User: The target is small nuclear ribonucleoprotein Sm D2.

Target sequence: MSLLNKPKSEVTPEELQKREEEEFNTGPLSVLTQSVKNNTQVLINCRNNKKLLGRVKAFDRHCNMVLENVTEMWTEVPKSGKGKKKSKPVHKDRYISKMFLRGDSVIVVLRTYSSLASRGL

Starting binder: PPPDVVEILIAFWPPARDDDDDDGRRRRRKFLMIIPKNANPSDGKARSSIRSSIRALADDEDDDEAERIFDIIIEALQ

Folding the sequences together gives this model.
């Protein structure tokens, strides 16, 4: 078993570069590319159950991001003393002018839906 | 540009290593999903279509992760 710890797959530099170009221009990462290019908002669902509505300033292929003009949104269940759970979740938000987001926290990024006002609210 | 679609970057998360009989390898795949902007997330037909699209993108990936992504997308469409 220890003799097989190393995978035999090989990826040439040319294949890596081609995959990266496809991800940035036509693949999944195009959502982020378009936000940077057009200065448009995205809505990001993170694994810590927070949502971020903001503009992508920079990103990499791992979805690490620098975000600007961010509205961070989440919900909390109020507790009034130990073990008392009686209230509906409370929606909270805060503004963050600039932040770094680790790519491994990202689950979903939505492009045009991220404009909450576009639904006529 | 088509005004009637939502473009969605999906990043699949690998299963927790502690509970997996596989090598516990982390494999993170990314997909682009496109949904009509006026999809009704309360309609069973629309929900089934979205779930099927996620599963087609995921192929044989973790069913629990696919359901989490489905729930996120449905919530976001409301």
């Amino acid at each position: 078993m220890s003799l097989l710890n190393k995978p035999k797959s090989e990826v040439t530099p040319e294949e890596l570069q081609k995959r990266e170009e496809e991800e940035f221009n036509t693949g999944p990462l195009s959502v982020l590319t378009q936000s940077v290019k057009n200065n448009t908002q995205v809505l990001i669902n993170c694994r810590n159950n927070k949502k971020l509505l903001g503009r992508v300033k920079a990103f990499d292929r791992h979805c690490n991001m620098v975000l600007e003009n961010v509205t961070e949104m989440w919900t909390e269940v109020p507790k009034s003393g130990k073990g008392k759970k009686k209230s509906k979740p409370v929606h909270k938000d805060r503004y963050i002018s600039k932040m770094f987001l680790r790519g491994d926290s990202v689950i979903v990024v939505l492009r045009t839906y991220s404009s909450l006002a576009s639904r006529g609210l | 540009p088509p005004p009637d679609v939502v473009e969605i970057l999906i990043a699949f998360w690998p299963p927790a290593r502690d509970d997996d009989d596989d090598d516990g390898r982390r494999r993170r795949r990314k997909f682009l999903m496109i949904i009509p902007k006026n999809a009704n997330p309360s309609d069973g037909k629309a929900r089934s279509s979205i779930r099927s699209s996620i599963r087609a993108l995921a192929d044989d990936e973790d069913d629990d992760e696919a359901e989490r992504i489905f729930d996120i997308i449905i919530e976001a469409l409301q």

Expert: All structures and binding effects here are computed predictions, not measurements.

User: What do binder mutations F12P, R28P and K37A do?

Expert: Predicted binding is about the same, so the start remains the reference. Proline at binder position 28 gives up arginine's hydrogen bonds to the backbone of target G103 and V106, suggesting that these loop contacts are dispensable.

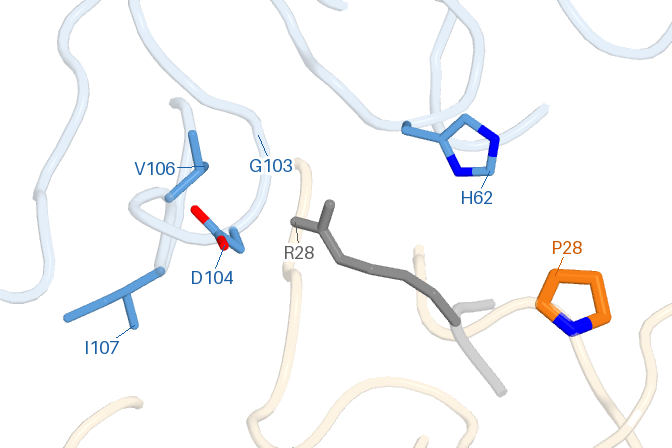
R28P near target G103 and V106, with the old side chain gray, the new one orange and target residues blue. These views use one predicted model apiece and draw its polar contacts as dashes; only those that persist from model to model count as bonds in the text.

User: What about P3E, A11N, K30Q and I34V?

Expert: This step comes out ahead in the prediction and becomes the reference, with all four mutations carried forward. Binder N11 keeps the strand's backbone pairing with target I107, while adding hydrogen bonds to the G103 and V106 backbone and packing against V106. Binder Q30 preserves lysine's contacts. The new amide at 11 plausibly helps by satisfying exposed backbone groups, though its effect is not isolated.

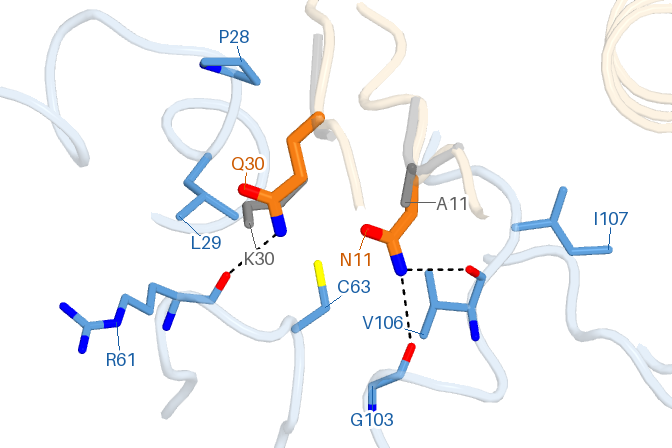
K30Q and A11N with target P28, R61, G103 and V106.

User: And V5I, E7F, R28E and L32V?

Expert: The prediction is level with the reference. Binder F7 trades a salt bridge with target R111 for packing against R111 and Y113, keeping the backbone hydrogen bond. The smaller binder V32 still reaches target P28.

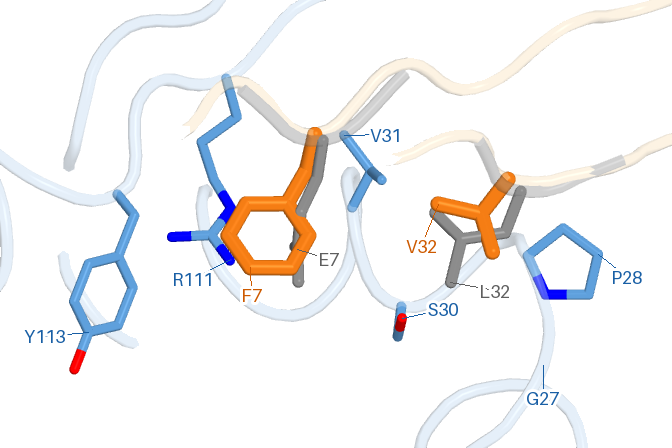
E7F and L32V with target P28, R111 and Y113.

User: How do L9Q, Q30L and L32N fare?

Expert: They leave predicted binding much as it is. Binder Q9 loses contact with target L32 but hydrogen-bonds to the backbone of target P28, perhaps offsetting its polarity in this hydrophobic patch. Binder L30 drops the bond to target R61, and binder N11 those to target G103 and V106, without evident net cost.

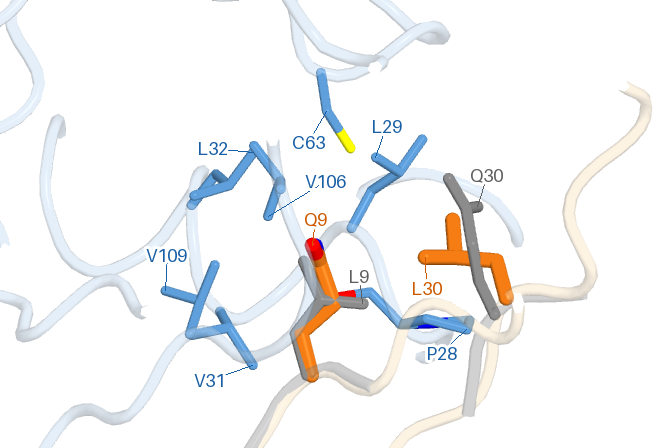
L9Q and Q30L with target P28, L29, V31 and V109.

User: What happens with V6L, N11S, W13E and Q30F?

Expert: The design comes out about even in the prediction. Binder S11 still hydrogen-bonds to the backbone of target V106, and binder E13 forms a salt bridge with target R47. Binder F30 exchanges target L29 and R61 for H62 and C63, so a ring appears to fit there.

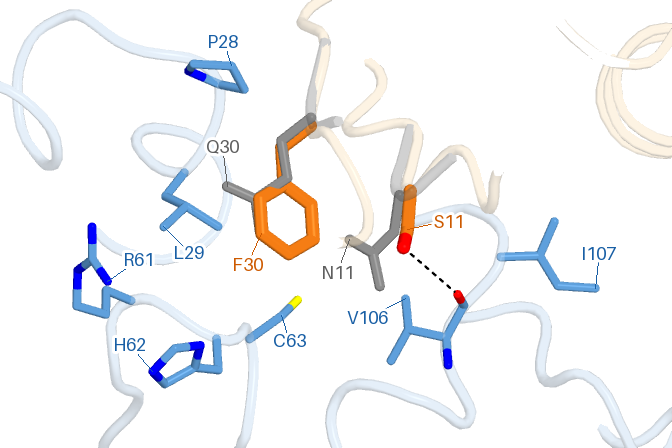
N11S and Q30F with target H62, C63 and V106.

User: And P1M, N11T and F31R?

Expert: Predicted binding hardly moves. Binder T11 loses the bond to target G103 but bonds to the V106 and I107 backbone, suggesting that a hydroxyl can replace the amide. Binder positions 1 and 31 make little or no contact.

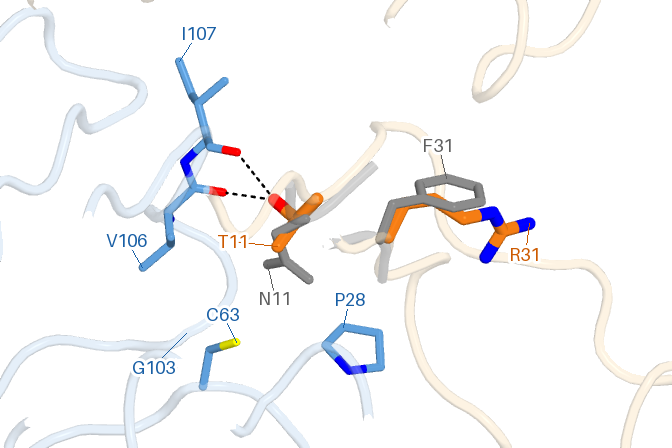
N11T and F31R with target P28, V106 and I107.

User: What do E3L, E7L, I10M and E65D change?

Expert: Little, in predicted binding. Binder L7 loses the salt bridge to target R111 while retaining the backbone pairing. Binder D65, shorter but still acidic, keeps its salt bridge with target R47.

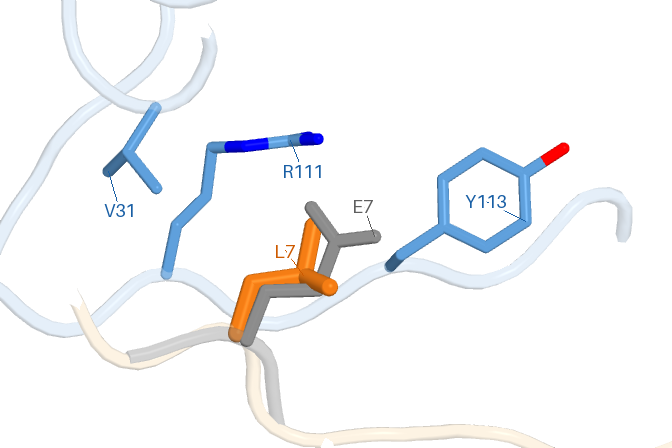
E7L with target V31, R111 and Y113.

User: How about E7F, L9Y and R68Q?

Expert: This variant is predicted to bind worse. Binder Y9 shifts from target V31 and L32 toward L29, C63 and V106. Binder F7 loses both the salt bridge and backbone bond to target R111, and binder Q68 only grazes target I107. Since E7F is tolerated in another combination, the bulky tyrosine or the loss of arginine seems the likelier cause.

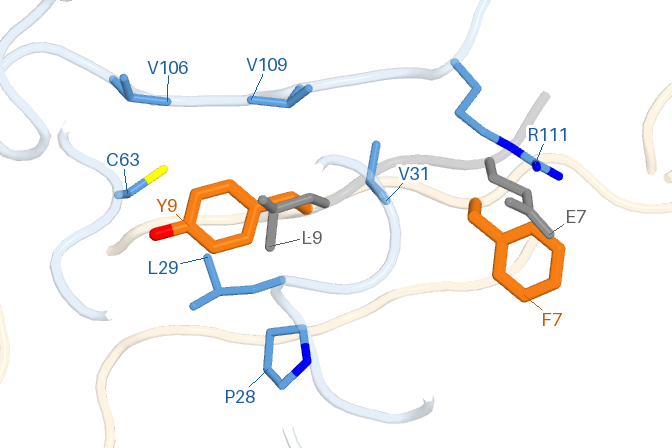
L9Y and E7F with target P28, C63, V109 and R111.

User: What about E3G, L9I, Q30E and I69V?

Expert: They come out far behind in the prediction. Binder I9 keeps leucine's contacts, while binder E30 loses target L29 and the bond to the R61 backbone. F30 loses those too without penalty, so the contacts do not explain the drop. A negative charge near backbone carbonyls and nonpolar side chains may be costly.

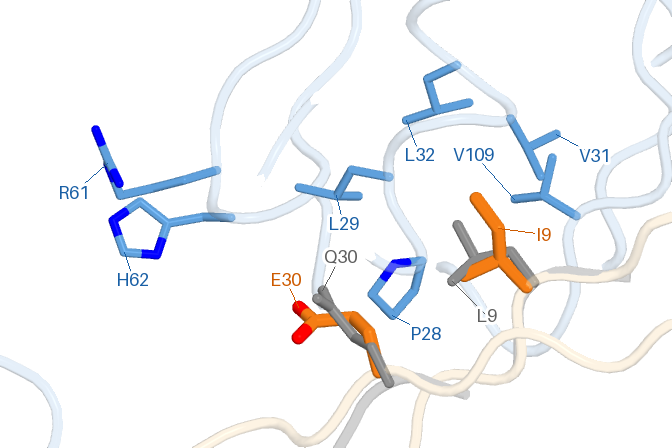
L9I and Q30E with target P28, L29, R61 and V109.

User: And V5L, W13Y, F31Y and I72L?

Expert: The prediction puts this step behind the reference. Binder Y13 replaces packing against target R47 and D104 with hydrogen bonds to the G103, D104 and V106 backbone. However, binder L72 loses target V108, and binder E65 loses its salt bridge to target R47. Those losses along the helix may outweigh the new bonds.

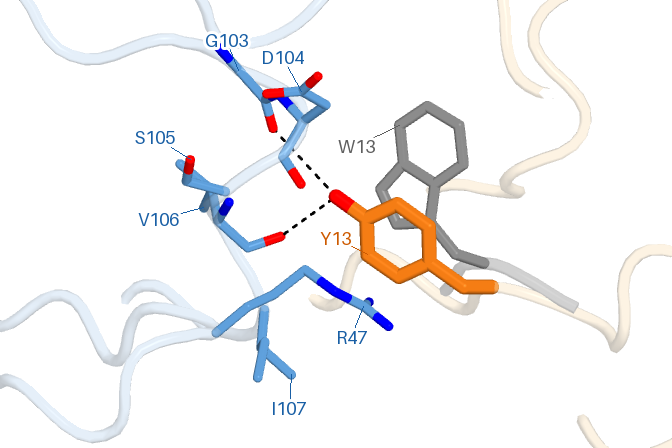
W13Y with target R47, G103, D104 and V106.

User: What follows from P1W, E7D, R68Y and I69Y?

Expert: The design is predicted to bind worse. Binder D7 preserves the bonds to target R111. Both new tyrosines lie against target I107, and binder Y69 hydrogen-bonds to target R47, but the salt bridge from binder E65 disappears. Possibly the rings crowd out that pairing.

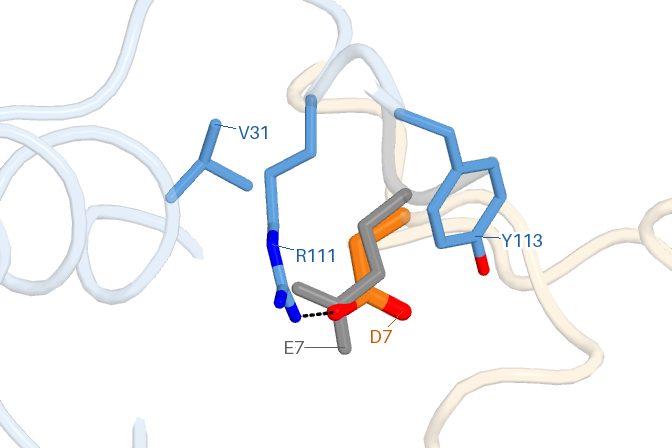
E7D with target V31, R111 and Y113.

User: How do I8Q, L9A and E65K do?

Expert: They fall far behind in the prediction, and no reliable binding arrangement emerges. In the reference, binder I8 rests against target V108 and L110, and binder L9 against target P28, V31, L32 and V109. The mutations probably weaken that hydrophobic packing while setting a positive charge against target R47.

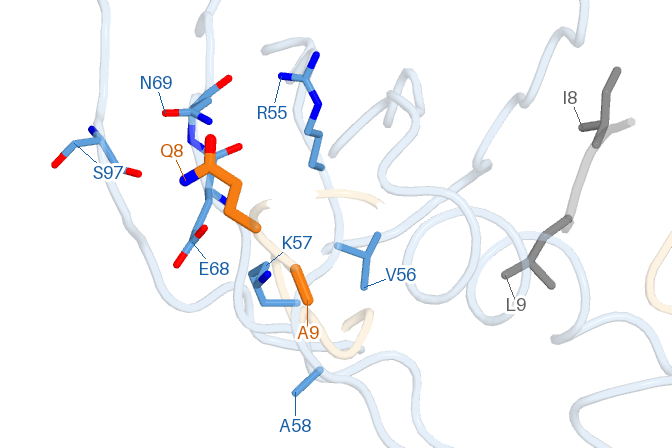
L9A and I8Q, with the variant overlaid on the reference pose and target R55, V56 and K57 drawn.

User: And E7K, N11D and R28L?

Expert: This design is predicted to bind far worse, with a placement too uncertain to give contacts. Binder K7 could repel target R111, glutamate's former partner. Binder D11 cannot donate the side-chain hydrogen bonds that asparagine, serine and threonine can offer the target backbone. Either might contribute.

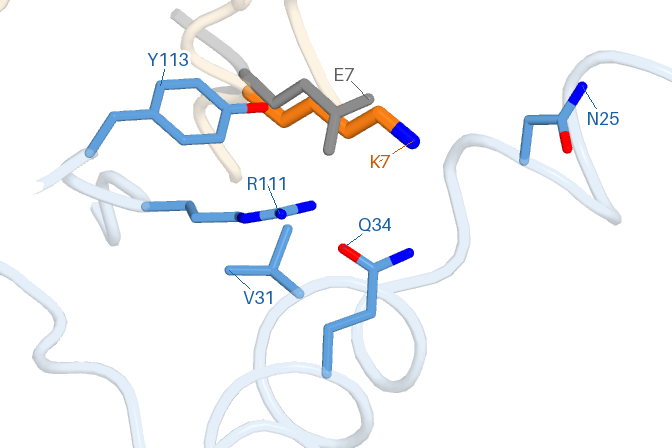
E7K with target V31, R111 and Y113.

User: What about E3R, I8R and L32M?

Expert: The variant lands far behind in the prediction and docks differently. Binder R8 leaves target V108 and L110, and binder M32 moves from target P28 to M99 and L101. A charged side chain probably suits isoleucine's hydrophobic site poorly.

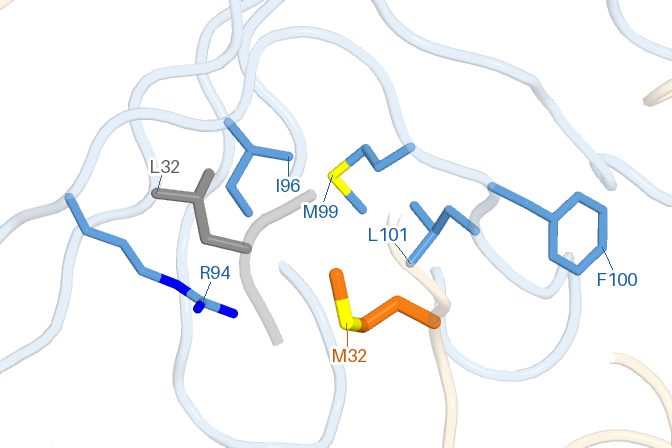
L32M near target M99 and L101, with the reference binder overlaid on the variant's pose.

User: And E7S, W13T and Q30Y?

Expert: Predicted binding is essentially unchanged. Binder S7 keeps only the backbone bond to target R111, and binder Y30 settles against target P28, H62 and C63. Binder T13 merely brushes target R47, suggesting that tryptophan's packing is not needed.

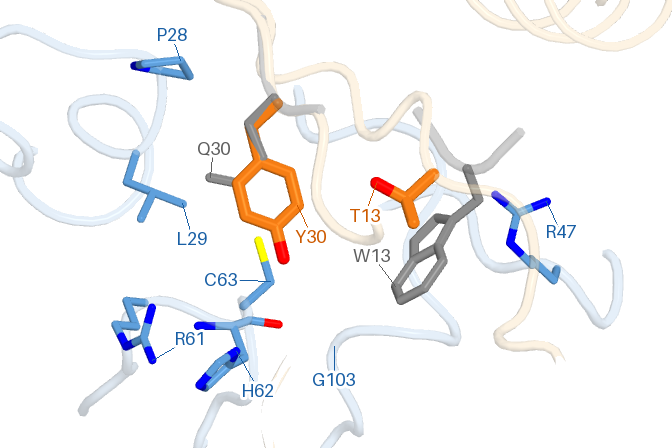
Q30Y and W13T with target P28, R47, H62 and C63.

User: What do I8V, E65I and R68Y do?

Expert: They come out behind in the prediction. Binder V8 retains target V108 and L110, and binder Y68 retains target I107, but binder I65 has no lasting contact. Losing the salt bridge to target R47 is a plausible cause, although R68Y may share the cost.

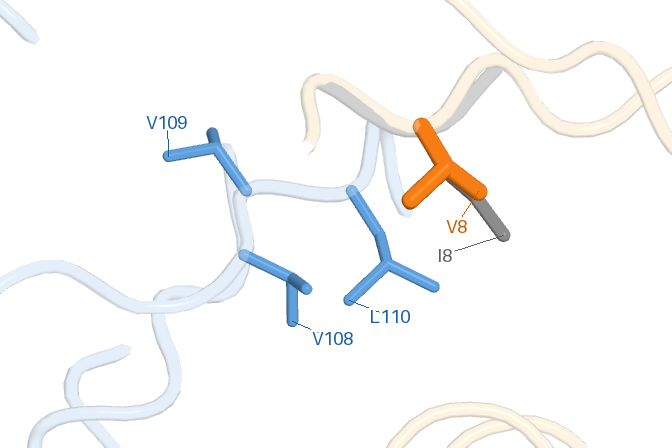
I8V with target V108, V109 and L110.

User: How about V5T, W13P and R28P?

Expert: This design is predicted to bind better and becomes the reference. Binder T5 only skims target Y113, as valine does. Binder P13 gives up packing against target R47 and D104, and binder P28 loses target H62. The contacts do not explain the gain. Prolines may stiffen the loops favorably, though R28P also appears in a neutral step.

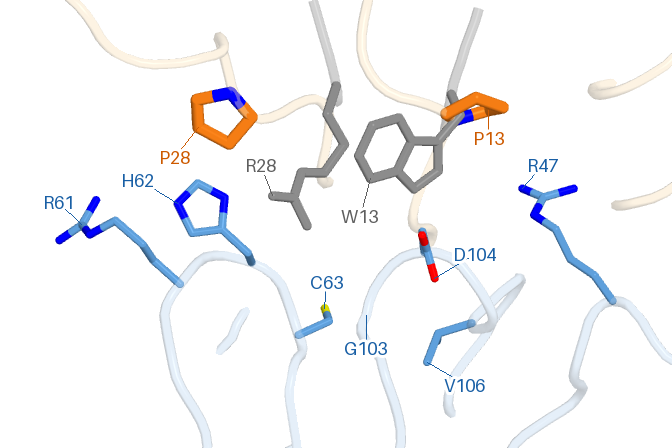
W13P and R28P with target R47, H62 and D104.

User: Which design is best overall, and what does this target want?

Expert: The best in the prediction carries P3E, V5T, A11N, W13P, R28P, K30Q and I34V: PPEDTVEILINFPPPARDDDDDDGRRRPRQFLMVIPKNANPSDGKARSSIRSSIRALADDEDDDEAERIFDIIIEALQ

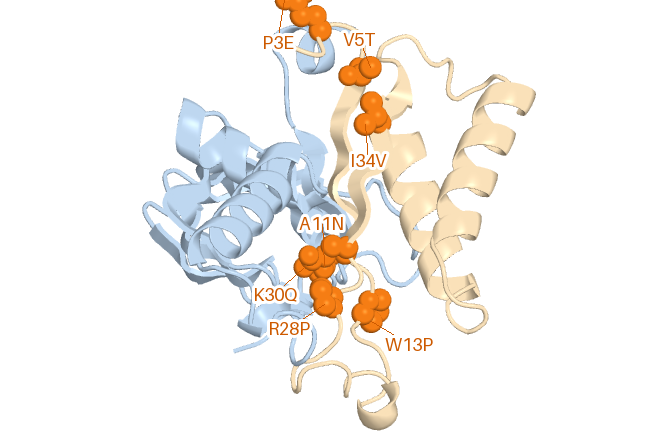
The final complex, with the target pale blue, the binder pale orange and side chains that differ from the start as orange spheres.

Because every step combines mutations, individual preferences are inferences. The predictions favor a binder strand whose positions 7, 9 and 11 pair with the backbone of target R111, V109 and I107. They favor a branched hydrophobic residue at binder 8, leucine at 9 (glutamine is tolerated), and a small, neutral hydrogen-bond donor at 11. Binder 7 accepts glutamate or various neutral residues, and binder 30, beside target P28, accepts glutamine, leucine or an aromatic ring.

On the binder helix, they favor an acid at 65 facing target R47, with R68, I69 and I72 retained against target I107 and V108. Binder E75 pairs with target K51 but is untested. Binder loop positions 13 and 28 can take proline.

The changes to avoid, as predicted, are polar or charged residues at binder 8, alanine or tyrosine at 9, lysine at 7, acids at 11 or 30, and anything that breaks the salt bridge to target R47.